Designing a Minibinder Against a PIN Domain Protein

The target is a PIN domain-containing protein from Cytophagales. Its binding site is a mostly helical surface, with contributions from a strand and nearby loops, where hydrophobic side chains lie among polar and charged ones.

Target sequence: MNLVVDTNIVFSAILNTNSRIANILTKPDSGLIFHAPTYLLSELVEHRQKLKKALKLSTSEILELTHLVTHRIHFIEEEQVSSQNWITADQLTAAVDSDDIAFVALALELKCALWTGDKKLQREISDIEILSTNLLEGMIKS

The starting design is an 83-residue minibinder: MDIEETVKIFKKVLEKSKSKSYRQFLVETFAEEIEDEEEREEFKKLMLELFEKYFGKGNYKFNSLEDQEDFFSEMEEILKKFQ

Computed backbone of the complex, before any changes:
């Protein structure tokens, strides 16, 4: 099952590598294929000092945790998403946060769900499936 | 900036570094350890040029073990300038 992964999902996993979220991202043979826009990487750069301060870790240690959490995520360049899907995502996110455009655009392009804890997205956007961590955990338990 | 630790990270994530966005993320993150803005920009420039030299033609593999050794040796020389 293909999924697009939200920024806050990745941040949560970095902040607690024993979390449910981190376990889902790192579990081998889960049947999940993770994708994210490269916009997520610029969010990691932007918030790097917050992560270092919260965890009291060096640059190398933050990068090791980031790699651990994201090594199964396929990062998709903005140019790989069609102009029409960018336009559609912009329209769909008009009533929500513009930071969500890249994630919605990629979910439209890949025709897959967006994994997020953002309940406002779940209420406001129906054109793509929105999966919470609880729903996703229920799908992968054996 | 610990040269040995830095090279270890780049070796660990080399496959991901094939992405221009991912290599820029790595280089910018390490560059933040450099307080002087002029030195920071020079570090970013040198590191990204090194990646372009070995991977900029769409070649995502080293042509030989010698090329791989040269890449990391050149990286070490850059890192020494910003110790």
């Amino acid at each position: 099952m293909n999924l697009v992964v939200d920024t806050n999902i990745v941040f949560s996993a970095i902040l607690n590598t024993n979390s449910r979220i981190a376990n889902i991202l790192t579990k081998p043979d889960s049947g999940l294929i993770f994708h994210a826009p490269t916009y997520l990487l610029s969010e990691l750069v932007e918030h790097r000092q917050k992560l270092k301060k919260a965890l009291k870790l060096s640059t190398s240690e933050i990068l090791e945790l980031t790699h651990l959490v994201t090594h199964r995520i396929h990062f998709i360049e903005e140019e790989q998403v069609s102009s029409q899907n960018w336009i559609t995502a912009d329209q769909l996110t008009a009533a929500v946060d513009s930071d969500d455009i890249a994630f919605v655009a990629l979910a439209l392009e890949l025709k897959c769900a967006l994994w997020t804890g953002d309940k406002k997205l779940q209420r406001e956007i129906s054109d793509i499936e929105i999966l919470s961590t609880n729903l996703l955990e229920g799908m992968i338990k054996s | 900036m610990d040269i040995e630790e830095t090279v270890k990270i780049f070796k660990k994530v080399l496959e991901k570094s094939k992405s221009k966005s991912y290599r820029q993320f790595l280089v910018e993150t390490f560059a933040e350890e450099i307080e002087d803005e002029e030195e920071r920009e020079e570090f970013k420039k040198l590191m990204l040029e090194l990646f372009e030299k070995y991977f900029g033609k769409g070649n995502y593999k080293f042509n030989s073990l010698e090329d791989q050794e040269d890449f990391f040796s050149e990286m070490e020389e850059i890192l020494k300038k910003f110790q």

Binder helix 1 lies along target S60, L63, E64, H67 and H71. Binder helix 2 covers target L41, L44, V45, L63 and F75, running from target T38 and E77 at one end to R48 and T59 at the other. All structures and binding effects here are computed, so experiments might show something different. Each variant is made from the best design so far, called the baseline, and compared with it.

The first variant combines Y22->F, L26->N and E33->A in binder helix 2. In the starting design, Y22 rests against target L41 and F75, L26 touches target L63, and E33 hydrogen-bonds to target T59. Together the edits are expected to reduce affinity sharply, and no reliable bound structure emerges. Placing a polar amide beside a leucine or losing the hydrogen bond could be responsible, but the effects cannot be separated.

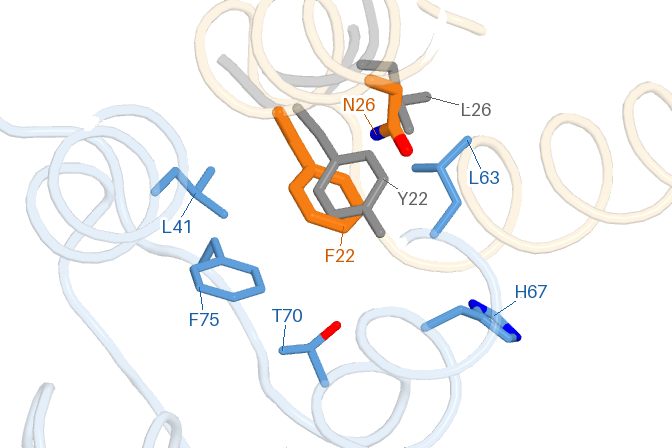
Binder edits Y22->F and L26->N near target L41, L63 and F75, with old side chains in gray, new ones in orange and target residues in blue. Only one of the repeated predictions is pictured each time, with dashes for its possible hydrogen bonds; a bond that most other predictions lack is treated as absent in the text.

The edit E33->Q, made alone, replaces the carboxylate beside target T59 with an amide of similar size. A large reduction in affinity is expected, and the binder's placement becomes uncertain. Glutamine can still form hydrogen bonds, so the result suggests that the negative charge matters, perhaps because it makes a stronger acceptor.

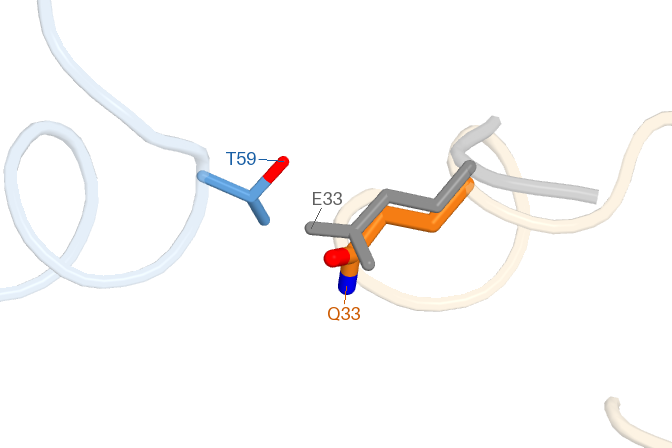
Binder edit E33->Q beside target T59.

Next come I9->N, K16->N and Y22->L. Binder I9 lies against target S60, L63 and E64, K16 contacts target H71 and hydrogen-bonds to the backbone of target I73, and Y22 covers target L41 and F75. This variant is expected to reduce affinity greatly, and it yields no dependable complex. Asparagine is probably too polar to replace isoleucine and too short to replace lysine, while leucine lacks a ring, though no single edit can be blamed.

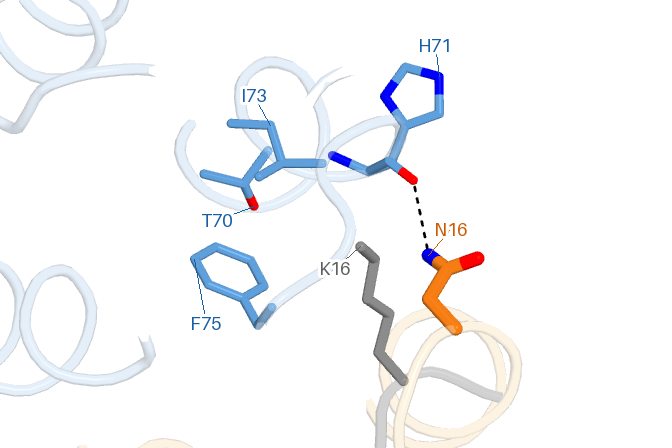
Binder edit K16->N near target H71 and I73.

Binder F25 sits in the middle of the site, among target L41, L44, V45, L63 and T66. The edit F25->L is expected to reduce affinity severely, leaving the binding geometry unresolved. Leucine is also hydrophobic, so the likely problem is that it cannot fill the space occupied by the phenyl ring.

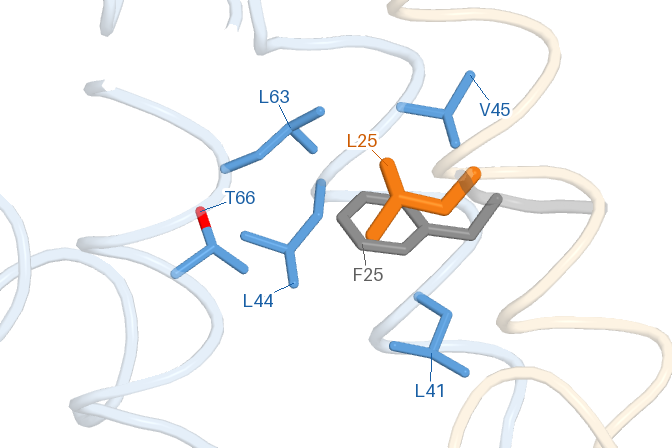
Binder edit F25->L among target L41, L44, V45, L63 and T66.

The edit S21->T adds a methyl group to a binder serine that touches target T38 and hydrogen-bonds to target E77. Expected affinity is much reduced, and the new contacts cannot be assigned. Since the hydroxyl remains, the branched side chain may crowd this spot or sit poorly near the start of helix 2.

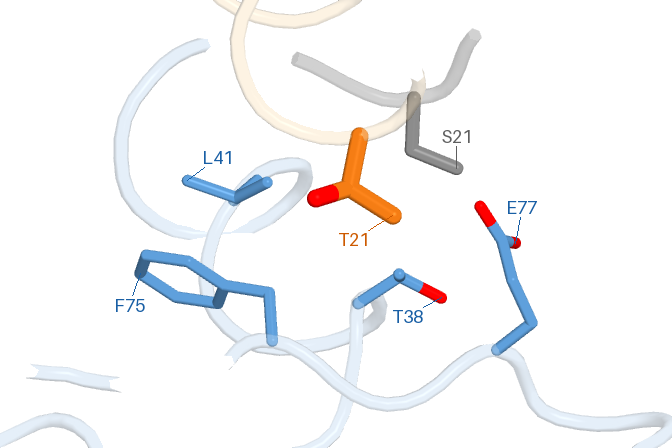
Binder edit S21->T near target T38, L41, F75 and E77.

Another variant joins S21->M with L26->Q and F30->I. Binder S21 faces target T38 and E77, L26 meets target L63, and F30 lies over target T59 and L63. The combination is expected to reduce affinity substantially and gives no trustworthy bound arrangement. Added bulk at position 21 and poorer hydrophobic cover for target L63 are both plausible causes. The starting design remains the baseline.

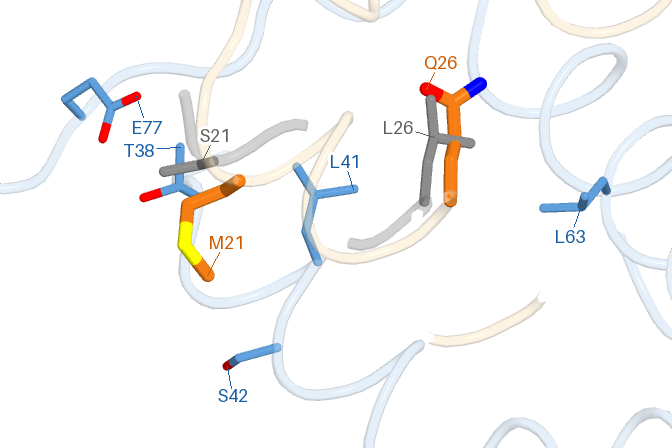
Binder edits S21->M and L26->Q near target T38, L41, L63 and E77.

In binder helix 2, T29 touches only target L63. The edit T29->M is expected to enhance affinity greatly. Methionine keeps that contact and also reaches target V45 and R48. Its long, flexible, nonpolar side chain probably fills space between these residues that threonine leaves open. This variant becomes the baseline.

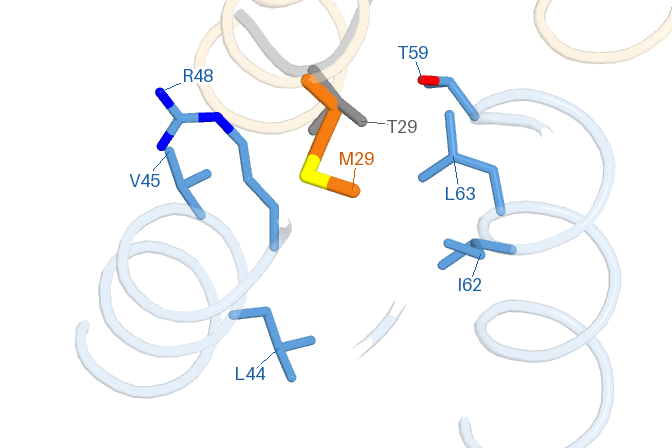
Binder edit T29->M among target V45, R48, T59 and L63.

The edit M29->A trims the side chain that spans target V45, R48 and L63 to a methyl group. It is expected to reduce affinity by a wide margin. Alanine still touches target R48 and L63 but misses V45. Packing also disappears between binder E28 and target V45, and between binder E32 and target R48, suggesting that methionine helps seat the surrounding stretch of helix.

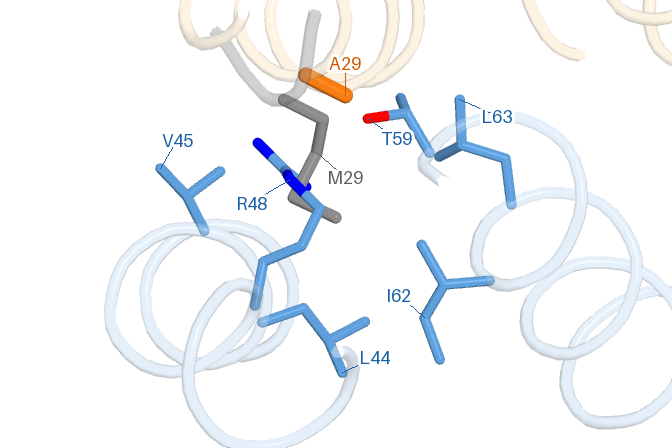
Binder edit M29->A facing target V45, R48 and L63.

The next variant carries K12->P, F30->Q and E32->V. In the baseline, binder K12 touches target H67 and forms a salt bridge with target E64, while F30 contacts target T59, S60 and L63. Binder E32 pairs with target R48 and hydrogen-bonds to target Q49. A steep reduction in affinity is expected, with no well-defined complex. Proline may disrupt helix 1, although the other edits also remove an aromatic ring and a charged partner from the interface.

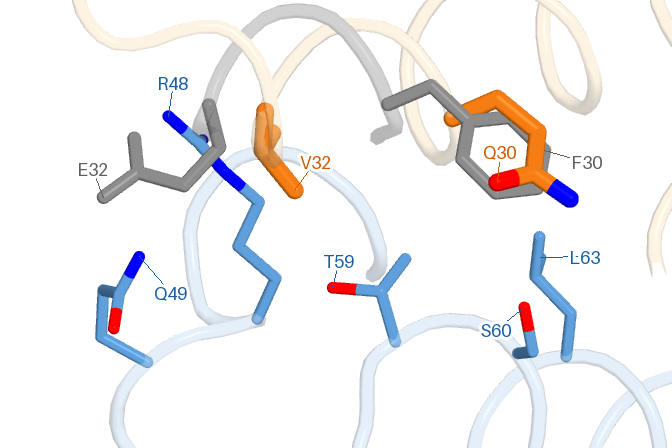
Binder edits E32->V and F30->Q near target R48, Q49, T59, S60 and L63.

With M29->I, a hydrophobic residue of similar volume replaces the methionine lying against target V45, R48 and L63. The edit is expected to reduce affinity strongly, and the binder can no longer be placed reliably. Isoleucine, threonine and alanine all have less reach than methionine, which points to length and shape as requirements beyond hydrophobicity. The baseline keeps M29.

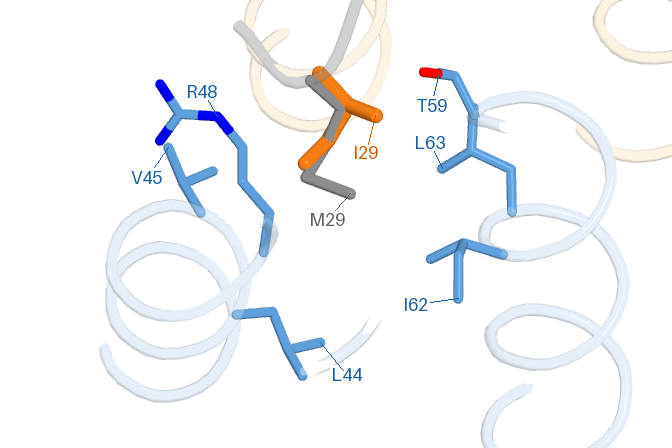
Binder edit M29->I beside target V45, R48 and L63.

The edit K12->L removes the charge from a helix 1 residue that lies against target E64 and H67 and forms a salt bridge with the former. It is expected to enhance affinity. Leucine retains the contact with target H67, and the salt bridge is gone. Salt bridges near solvent often contribute little, so a less flexible, nonpolar side chain against the histidine ring may be the better trade. L12 joins M29 in the baseline.

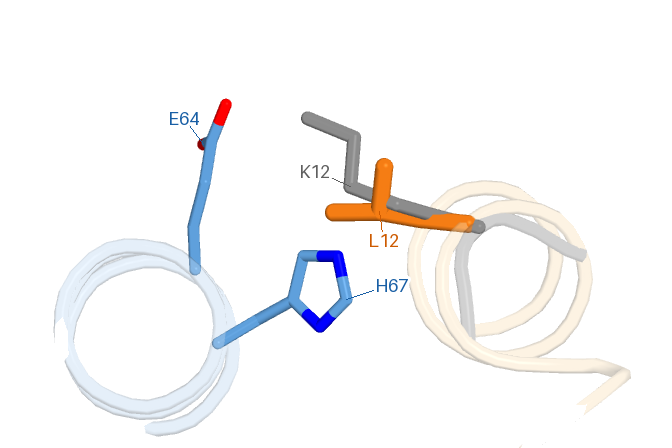
Binder edit K12->L beside target E64 and H67.

The edits K8->R, E32->K and E76->R are then made together. Binder K8 in helix 1 and E76 in helix 4 have no persistent contact with the target, whereas E32 forms a salt bridge with target R48. Enhanced affinity is expected, and all three edits pass into the baseline.

Binder R8 now forms a salt bridge with target E64, the former partner of binder K12. Binder K32 lies against target V45 and R48, presumably using its hydrocarbon stem, while R76 makes no lasting target contact. Elsewhere, binder M29 gains contact with target T59, and binder E5 meets target S60 while coming close to the like charge of target E64. The new salt bridge and packing may outweigh any repulsion, but the gain belongs to the set of edits as a whole.

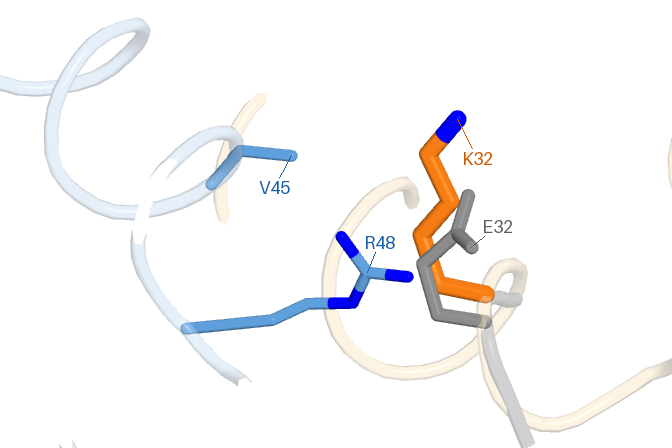
Binder edit E32->K beside target V45 and R48.

Another combination is I9->Y, S19->N and E33->S. Binder I9 rests on target S60 and L63, the loop residue S19 only grazes target E77, and E33 hydrogen-bonds to target T59. These edits are expected to reduce affinity heavily, and no convincing complex is obtained. Tyrosine may be too large for position 9, and serine lacks the reach and charge of glutamate. The latter explanation agrees with E33->Q, though it is not isolated here.

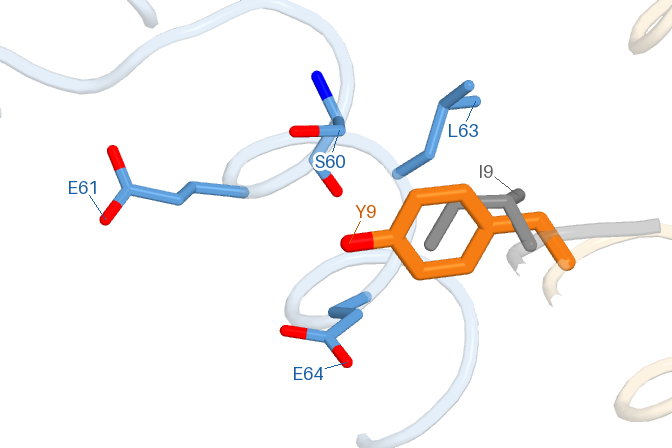
Binder edit I9->Y near target S60, E61, L63 and E64.

The edit S21->A removes the hydroxyl from the binder residue that contacts target T38 and hydrogen-bonds to target E77. Affinity is expected to stay about the same, so the baseline keeps serine. Alanine preserves the contact with target T38 without the hydrogen bond. Taken with the threonine variant and the methionine-containing one, this suggests that small size matters more here than the hydroxyl does.

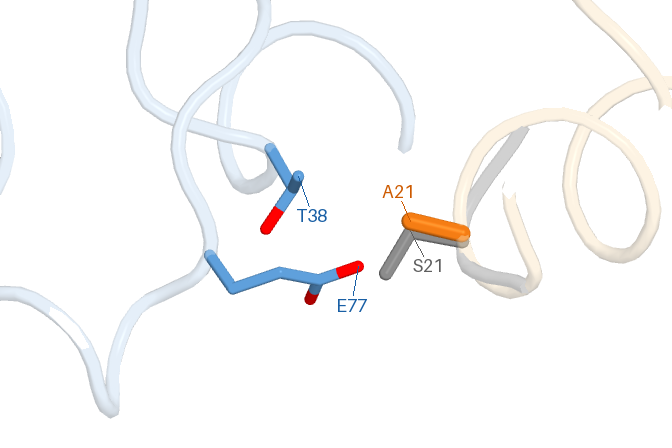
Binder edit S21->A beside target T38 and E77.

Binder K20, at the start of helix 2, makes only glancing contact with target E77. The edit K20->P is expected to leave affinity essentially unchanged and is not carried forward. Proline likewise just brushes target E77, which gains a backbone hydrogen bond with binder S21. Proline is probably tolerated because the first turn of a helix does not need its backbone NH groups for helical hydrogen bonds.

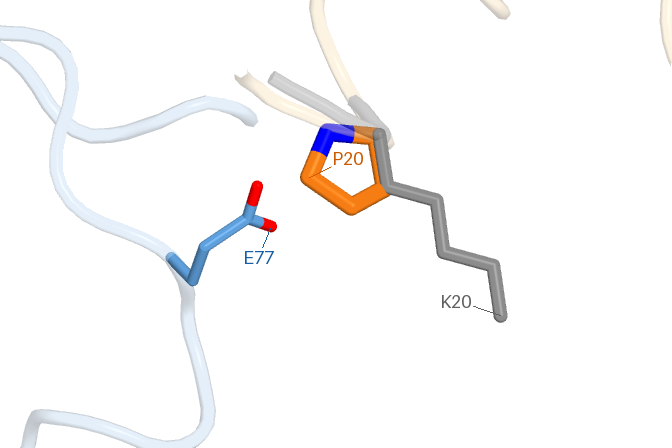
Binder edit K20->P near target E77.

The edit Y22->G removes the binder side chain that lies across target L41 and F75. It is expected to reduce affinity drastically, and the bound arrangement becomes uncertain. Glycine likely leaves this hydrophobic surface uncovered and may also loosen helix 2, so the baseline retains tyrosine.

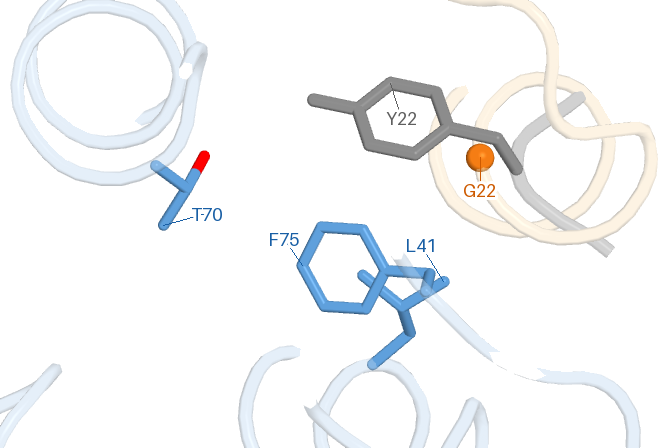
Binder edit Y22->G, laid onto the baseline's pose, near target L41, T70 and F75.

The best design carries K8->R, K12->L, T29->M, E32->K and E76->R. Together these edits are expected to enhance affinity greatly over the starting design, and the interface is predicted with confidence.

Final sequence: MDIEETVRIFKLVLEKSKSKSYRQFLVEMFAKEIEDEEEREEFKKLMLELFEKYFGKGNYKFNSLEDQEDFFSEMREILKKFQ

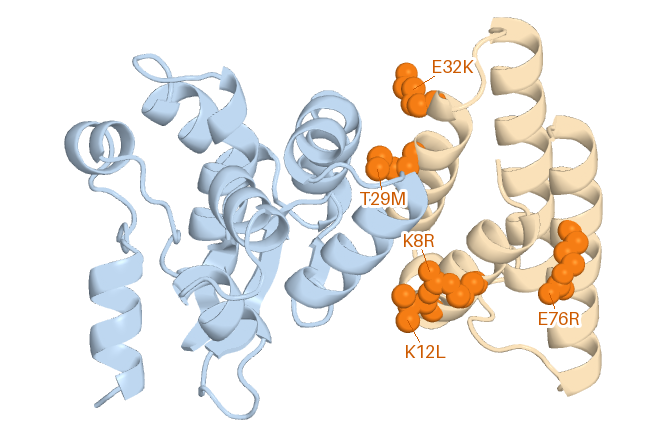
The final complex, with the target in pale blue, the binder in pale orange and side chains that differ from the start as orange spheres.

Against this target, the predictions favor a binder whose helix 2 presents a closely fitted hydrophobic face. It should have an aromatic ring at position 25 among target L41, L44, V45 and L63, and a large side chain such as tyrosine at 22 over target L41 and F75. Position 29 is best served by a long, unbranched methionine reaching target V45, R48, T59 and L63. Binder I9, L26 and F30 complete the cover of target L63, although they were edited only in combinations. On helix 1, nonpolar L12 and V13 lie against target H67.

Around this core, the predictions favor serine or alanine at binder position 21 and glutamate at 33 for target T59. Binder K16 keeps its hydrogen bond to the backbone of target I73, while R8 near target E64 and K32 near target V45 are supported only as a group with R76. The changes to avoid are smaller side chains at binder positions 22 and 25, shorter or branched ones at 29, extra bulk at 21 and loss of the carboxylate at 33.